# Side-chain swaps in a minibinder against SmtB

The target is the HTH-type transcriptional repressor SmtB from Neisseriaceae.

Target sequence: MLKTAPILQPTPTLNETAQLFKALSNPQRLAILLDLNDDVRSLKELAESTGQPPTQLATHLEKLRQMGIVDHTRFMRILQYRIISPTVLSVLKTLQPENKIVA

Starting binder: GSEEDESEEERRFKEYIREYNREYQREVMREVREYGSIEEYLDRILRKLSKEALEDLRKALELVIKYSKSPRKRERAKAFLKRVEEVMAQ

The predicted pose of the binder on its target:
């Protein structure tokens, strides 16, 4: 069951900032987060797009889940991962090209 | 290919979660824009990082740029790196 969207906290705490830094400063996790910022992804899709072995991906995804950055929704045997942290979403979305925005 | 083996239920589930995720992200970005500019929000977070943390982030971004097979990921990492370097220069 999908959770309702939390209200964005515009000023993260010092601890939240430290956790964000740790998540983003690992290149394997950063690559995963950039992919998830675009769309929900299964483990198979992340392996294909990042080139990372599935066991390594699972470890990174579990760490991100424990940090409250990523979650998954399960249907049968398929897990779809997505970013749930509003802070991480906001940081990554600031880098989106504005080309799709009608002036 | 293997995509032909996906059930119709699996495809409908994926479509449902993608739309839910898009709406969730739109709500988050709506809140950010009301806070000010998205760039100001990013700058506030980056300025809280230590010099060492910014350098570690820069190195991680450089590895994504160098090794990612996705042109889109490389482009986004370059934009992020530019912001990190601007903050480091202040």
């Amino acid at each position: 069951m999908l959770k309702t969207a939390p209200i964005l906290q515009p000023t993260p705490t010092l601890n939240e900032t430290a956790q964000l830094f740790k998540a983003l400063s690992n290149p394997q996790r950063l690559a995963i987060l950039l992919d998830l910022n675009d769309d929900v992804r299964s483990l198979k899709e992340l392996a294909e797009s990042t080139g990372q072995p599935p066991t390594q991906l699972a470890t990174h995804l579990e760490k991100l889940r424990q940090m409250g950055i990523v979650d998954h929704t399960r249907f049968m045997r398929i897990l779809q991962y997505r970013i749930i942290s509003p802070t991480v979403l906001s940081v990554l979305k600031t880098l989106q090209p504005e080309n799709k925005i009608v002036a | 290919g293997s995509e032909e083996d996906e059930s119709e239920e699996e495809r409908r589930f994926k479509e449902y979660i993608r739309e839910y995720n898009r709406e969730y992200q739109r709500e988050v970005m709506r809140e950010v824009r009301e806070y000010g500019s998205i760039e100001e929000y990013l700058d506030r977070i980056l300025r809280k990082l230590s010099k060492e943390a910014l350098e570690d982030l820069r190195k991680a971004l450089e590895l994504v740029i160098k090794y990612s097979k996705s042109p889109r990921k490389r482009e986004r990492a370059k934009a992020f790196l530019k912001r990190v370097e601007e903050v480091m220069a202040q």

Every structure and binding effect here is predicted by a model, and none is an experimental measurement.

## Met for Glu10, Tyr for Arg18

This mutant has methionine in place of Glu10 and tyrosine in place of Arg18, both in the binder's first helix. Glu10 rests on target Ile78, and Arg18 forms a salt bridge with target Asp39.

Binding is expected to stay about the same, so the starting design remains the parent. Met10 spreads over target Phe75, Met76 and Ile78, while Tyr18 lies against target Asp39 and Val40. The added packing may offset the lost charge pair.

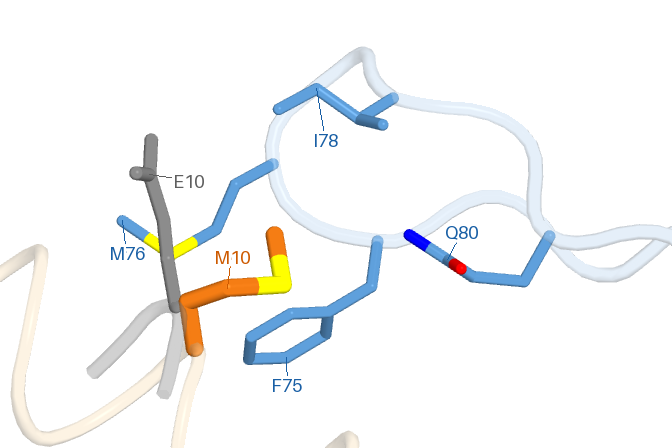
Methionine in place of binder Glu10 near target Phe75, Met76 and Ile78, with the old side chain gray, the new one orange and target residues blue. These views use one predicted model apiece and draw its polar contacts as dashes; a bond that most other predictions lack is treated as absent in the text.

## Asn for Gly1, Arg for Ile38

Next come asparagine in place of Gly1, which has no steady target contact, and arginine in place of Ile38, which sits in the second helix against target Thr94.

The pair is expected to help greatly and becomes the parent. Asn1 still makes no lasting contact. Arg38 keeps the Thr94 packing and hydrogen bonds to the backbone of target Lys93, near a helix end where carbonyls suit a positive side chain. That is a plausible reason, though neither swap is tested alone.

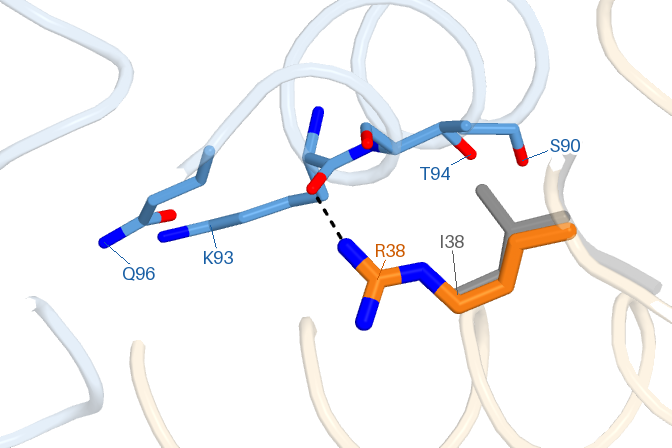
Arginine in place of binder Ile38, with target Lys93, Thr94 and Gln96.

## Asp for Glu10, Ala for Arg18, Phe for Tyr41

This mutant carries aspartate in place of Glu10, alanine in place of Arg18 and phenylalanine in place of Tyr41. The originals touch target Ile78, Asp39 and Ser90, respectively.

By the model it is less likely to bind, and the parent stays. Asp10 and Phe41 keep those neighbors, but Ala18 cannot form the salt bridge. That loss may matter, as may the missing tyrosine hydroxyl.

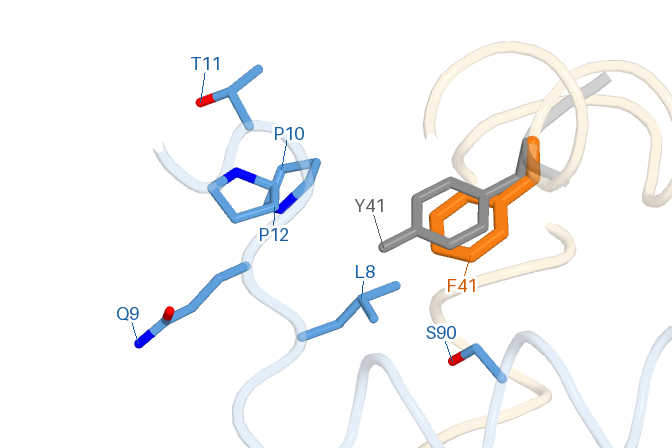
Phenylalanine in place of binder Tyr41, with target Gln9, Pro10 and Ser90.

## Pro for Glu10, Tyr for Leu61, Lys for Arg72

Here we have proline in place of Glu10, tyrosine in place of Leu61 in the third helix, and lysine in place of Arg72 in the fourth. The old residues meet target Ile78, Leu30 and Asp38, the last through a salt bridge.

The combination is expected to hurt and is dropped. The binder sits differently: Pro10 loses contact, Tyr61 meets target Leu34, and Lys72 only grazes target Asn99. Helix strain from proline, the bulkier ring and the lost bridge could each contribute.

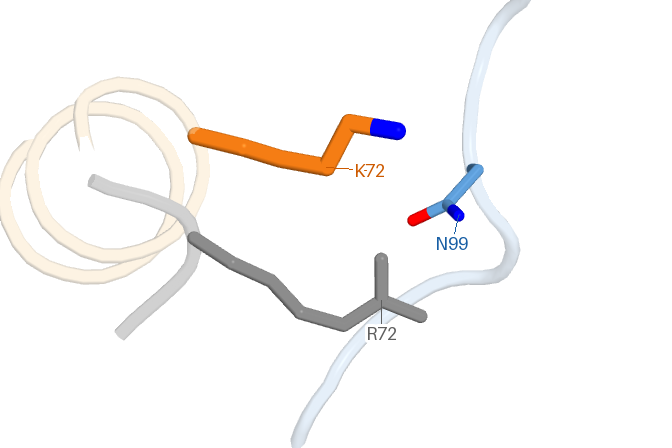
Lysine in place of binder Arg72 near target Asn99, with the old binder overlaid on the new pose.

## Leu for Glu31

The only swap is leucine in place of Glu31, a first-helix residue lying against target Leu8.

The model makes this mutant far less likely to bind, so it is set aside. The pose shifts, Leu31 just brushes target Thr11 and Ser90, and binder Lys14 loses its salt bridge to target Glu45. Leucine would seem a natural partner for Leu8, and the contacts do not explain the shift.

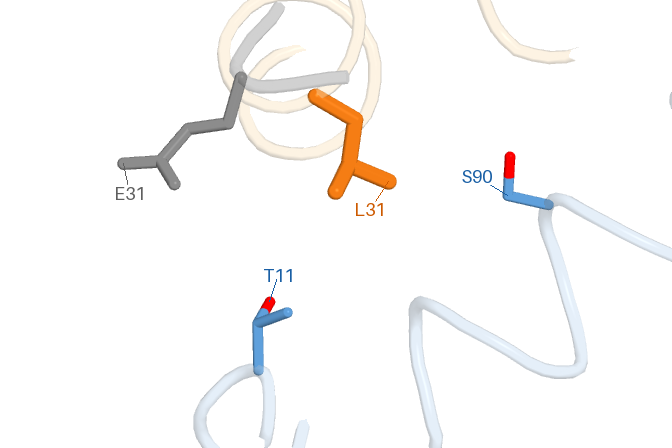
Leucine in place of binder Glu31 near target Thr11 and Ser90, with the old binder overlaid on the new pose.

## Glu for Leu57

Now take glutamate in place of Leu57. This third-helix leucine packs against target Phe21, and its backbone hydrogen bonds to target Ser25.

The swap is expected to hurt badly and is not kept. The model cannot place the mutant with confidence. A likely cause is the cost of burying a negative charge in a hydrophobic patch.

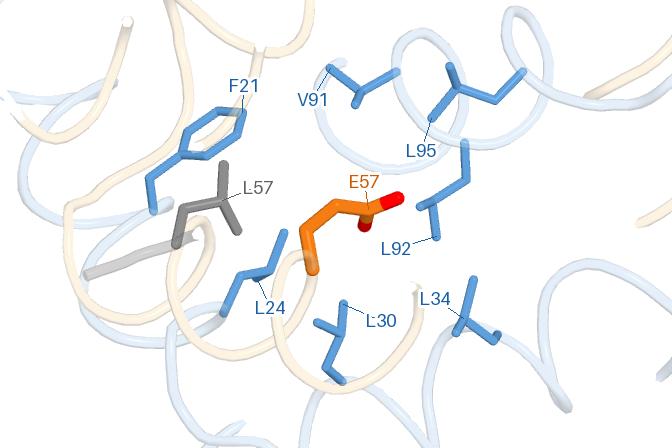
Glutamate in place of binder Leu57, overlaid on the parent's pose among target Phe21, Leu24 and Leu30.

## Lys for Leu46, Met for Asp56, Leu for Glu75

This mutant has lysine in place of Leu46, methionine in place of Asp56 and leucine in place of Glu75. Second-helix Leu46 contacts target Phe21, while the other two only skim target Ser25 and Pro97, respectively.

Together they are expected to hurt, leaving the parent unchanged. Met56 settles against Ser25, but Lys46 and Leu75 have no steady partner. Binder Ile45 also leaves Phe21, so poorer coverage of that ring may outweigh the new contact.

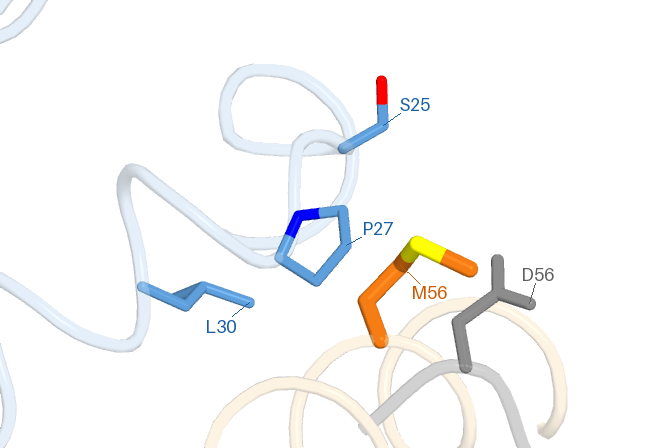
Methionine in place of binder Asp56 near target Ser25 and Pro27, with the old binder overlaid on the new pose.

## Trp for Tyr35

Consider tryptophan in place of Tyr35, which lies on target Pro10 from the end of the binder's first helix.

This one is less likely to bind, by the model, and tyrosine stays. Trp35 gives up Pro10 and makes only a glancing contact with target Thr11. Aromatic rings often stack well on proline, but the larger indole may not fit the same way.

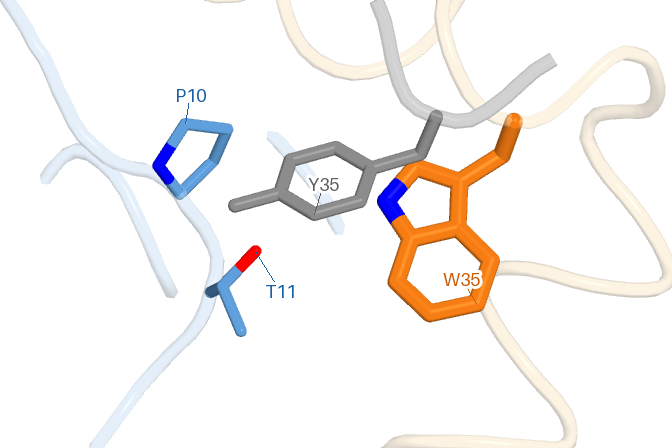
Tryptophan in place of binder Tyr35, with target Pro10 and Thr11.

## Glu for Phe13, Ala for Leu46

The swaps are glutamate in place of Phe13 and alanine in place of Leu46. First-helix Phe13 covers target Thr73, Arg74, Phe75 and Gln80, and Leu46 touches target Phe21.

Binding is expected to suffer heavily, so neither is kept. Glu13 reaches only target Phe75 and Met76, and Ala46 loses contact. Thinning two separate hydrophobic contacts probably explains the drop, though their shares are unknown.

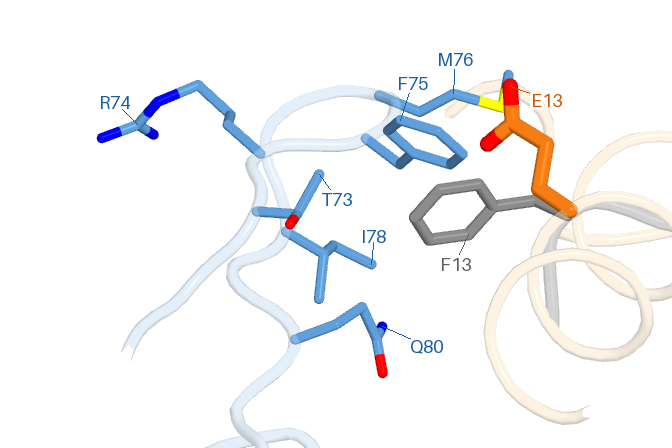
Glutamate in place of binder Phe13, with target Thr73, Arg74, Phe75 and Gln80.

## Gln for Arg76

This mutant has glutamine in place of Arg76, a fourth-helix residue that forms a salt bridge with target Asp38 and touches target Gln96.

The model finds it more likely to bind, and it becomes the parent. Gln76 packs against target Leu34 and Pro97 and hydrogen bonds to target Asn37 and the Leu34 backbone. A shorter, neutral amide may fit this partly hydrophobic site better, especially as binder Arg72 already pairs with Asp38.

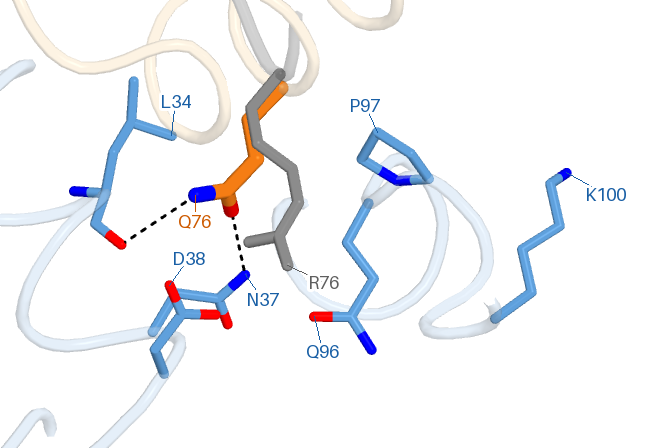
Glutamine in place of binder Arg76, with target Leu34, Asn37, Asp38 and Pro97.

## Gly for Val28

Next is glycine in place of Val28, which fits against target Pro86 and Leu89 from the first helix.

It is expected to hurt, so valine stays. The pose shifts and Gly28 makes only faint contacts, including target Pro86 and Ser90. Removing the side chain probably leaves a gap, and glycine also tends to loosen helices.

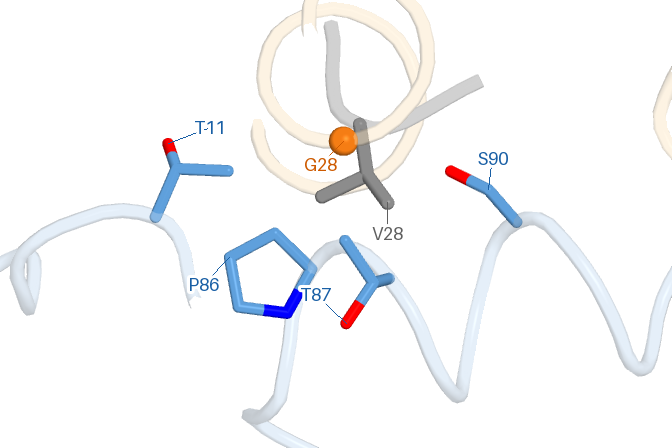
Glycine in place of binder Val28 near target Pro86 and Ser90, with the old binder overlaid on the new pose.

## Arg for Lys14, Leu for Glu31, Met for Lys48

This mutant combines arginine in place of Lys14, leucine in place of Glu31 and methionine in place of Lys48. Lys14 pairs with target Glu45 and touches target Gln80. Glu31 packs against target Leu8 and bonds to its backbone. Second-helix Lys48 bonds to the backbone of target Pro12 and touches target Leu14 and Thr17.

The trio is expected to help and becomes the parent. Arg14 hardly touches the target, but Leu31 now packs on target Pro6 and Leu8, and Met48 lies along target Pro12, Thr13, Leu14 and Thr17. Better nonpolar coverage may be the reason. Leu31 alone was predicted to hurt an earlier parent badly, so its effect seems to depend on the surrounding sequence.

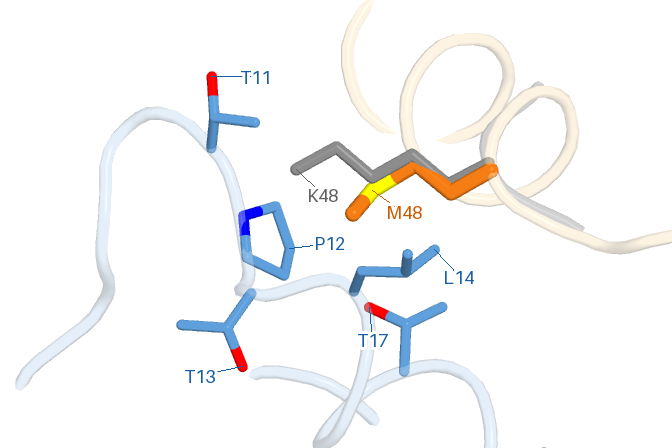
Methionine in place of binder Lys48, with target Pro12, Thr13, Leu14 and Thr17.

## Asp for Glu9, Asn for Ala53, Ile for Lys73

Here are aspartate in place of Glu9, asparagine in place of Ala53 and isoleucine in place of Lys73. Glu9 grazes target Phe75 and Met76, and Ala53 grazes target Ser25. Fourth-helix Lys73 lies on target Ala31 and Leu34, pairs with target Asp35 and bonds to the backbone of target Ser49.

The mutant is less likely to bind, by the model, and is dropped. Asp9 and Asn53 pack against target Phe75 and Phe21, respectively. Ile73 keeps the packing but loses both polar links, a plausible source of the decline.

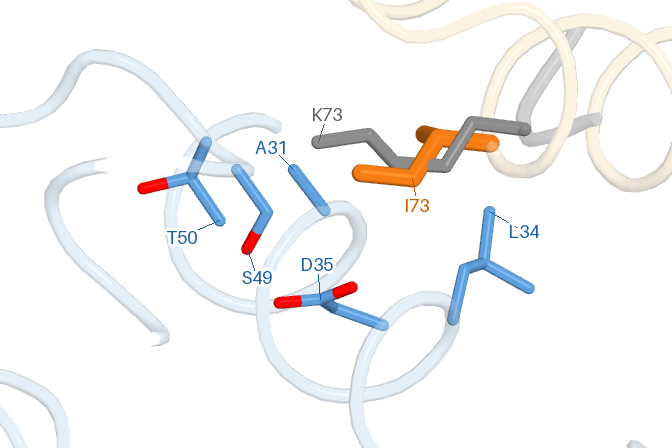
Isoleucine in place of binder Lys73, with target Ala31, Leu34, Asp35 and Ser49.

## Lys for Arg14, Glu for Gln25, Ser for Arg38

This set puts lysine in place of Arg14, glutamate in place of Gln25 and serine in place of Arg38. Arg14 brushes target Ile78 and Gln80. Gln25 touches target Leu89 and hydrogen bonds to target Lys93. Arg38 bonds to the backbones of target Lys93 and Gln96 and pairs with target Glu98.

It is expected to hurt severely, and the parent stands. No reliable pose emerges. Serine is probably too short to replace the arginine's network, although Glu25 may share the blame.

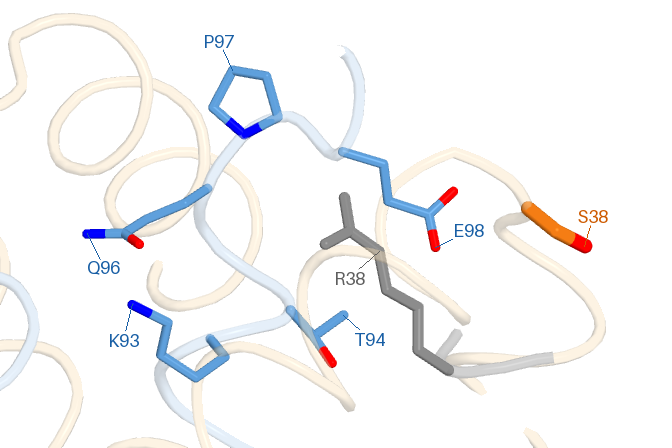
Serine in place of binder Arg38, overlaid on the parent's pose beside target Lys93, Gln96 and Glu98.

## Ala for Met29, Leu for Ile45

Now we have alanine in place of Met29, which touches target Lys93, and leucine in place of Ile45, which meets target Pro12, Phe21 and Val91 from the second helix.

The model rates this mutant less likely to bind, so it is not carried forward. Ala29 loses contact, and Leu45 trades Val91 for target Thr17. Either the shorter reach or the altered branching could loosen the fit.

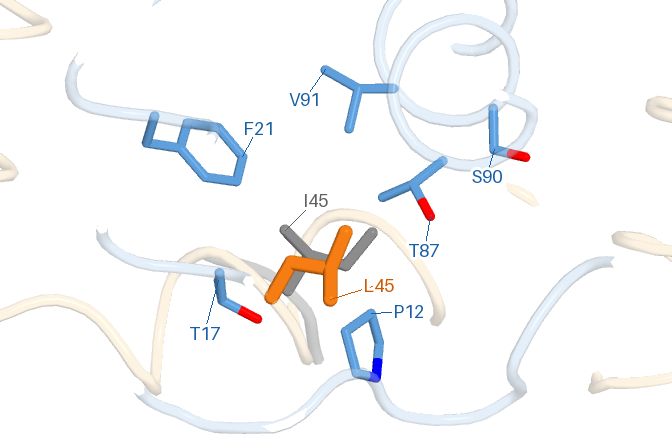
Leucine in place of binder Ile45, with target Pro12, Thr17, Phe21 and Val91.

## Met for Ile17, Leu for Val32, Met for Leu57

The swaps are methionine in place of Ile17, leucine in place of Val32 and methionine in place of Leu57. Ile17 touches target Thr73 and Gln80, Val32 target Leu8 and Ser90, and Leu57 target Phe21 and Ser25.

Though conservative, they are expected to hurt a great deal and are discarded. Met17 loses Gln80, Leu32 keeps its partners, and Met57 adds target Leu24. Binder Arg38 also loses its bond to target Lys93. These modest changes do not readily explain so large a drop.

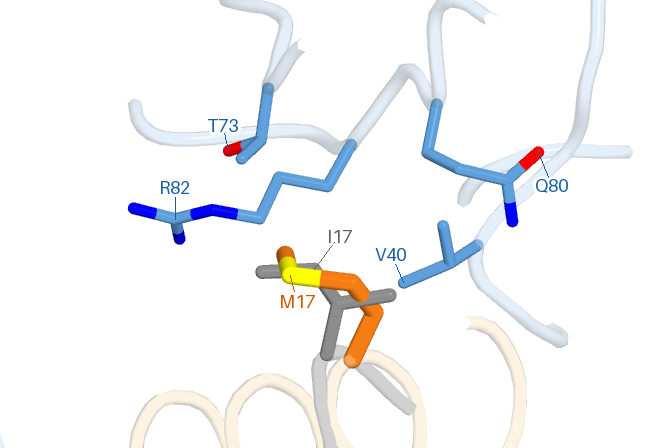
Methionine in place of binder Ile17, with target Val40, Thr73 and Gln80.

## Gly for Val28, Phe for Tyr41

This mutant pairs glycine in place of Val28 with phenylalanine in place of Tyr41. Val28 contacts target Pro6, Pro86 and Leu89. Tyr41 lies among target Leu8, Pro10, Pro12 and Ser90 and hydrogen bonds to the backbone of target Gln9.

By the model it is far less likely to bind, and the parent stays. Gly28 has only a backbone bond to Ser90, while Phe41 touches just Ser90 and target Val91. Both lose hold of the target's N-terminal loop, which may compound the cost seen with glycine alone.

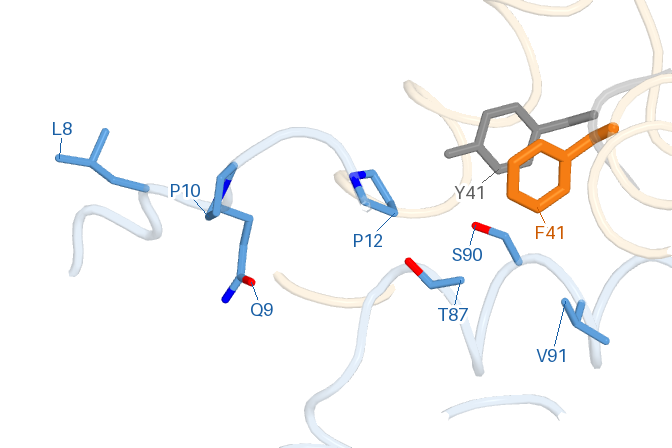
Phenylalanine in place of binder Tyr41, with target Gln9, Pro10, Ser90 and Val91.

## What the predictions favor

The best design carries Asn1, Arg14, Leu31, Arg38, Met48 and Gln76. By the model it is far more likely to bind than the start, with a confidently predicted interface.

Final binder: NSEEDESEEERRFREYIREYNREYQREVMRLVREYGSREEYLDRILRMLSKEALEDLRKALELVIKYSKSPRKREQAKAFLKRVEEVMAQ

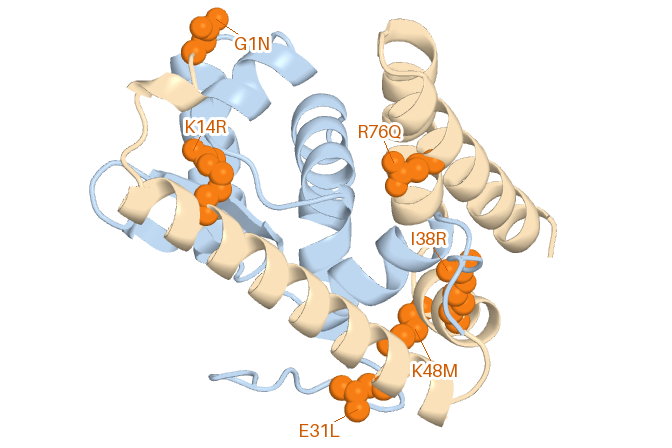
The whole final complex, with the target pale blue, the binder pale orange and side chains that differ from the start as orange spheres.

The predictions favor hydrophobic coverage of target Phe21 by binder Ile45, Leu46 and Leu57, and an aromatic at binder position 13 over target Thr73 and Phe75. Binder Val28, Tyr35 and Tyr41 hold the target's proline-rich N-terminal loop, joined by Leu31 and Met48 when introduced together with Arg14.

Among polar contacts, the model prefers binder Arg38 at the end of the target helix bearing Lys93, and neutral binder Gln76 beside target Leu34 and Asn37. Binder Arg72 and Lys73, facing target Asp38 and Asp35, look worth keeping, though they were changed only alongside other residues.

The clearest things to avoid are a negative charge at binder position 57, glycine at 28 and tryptophan at 35. Even conservative hydrophobic swaps deserve caution, since their predicted effects can be large and can depend on the rest of the binder.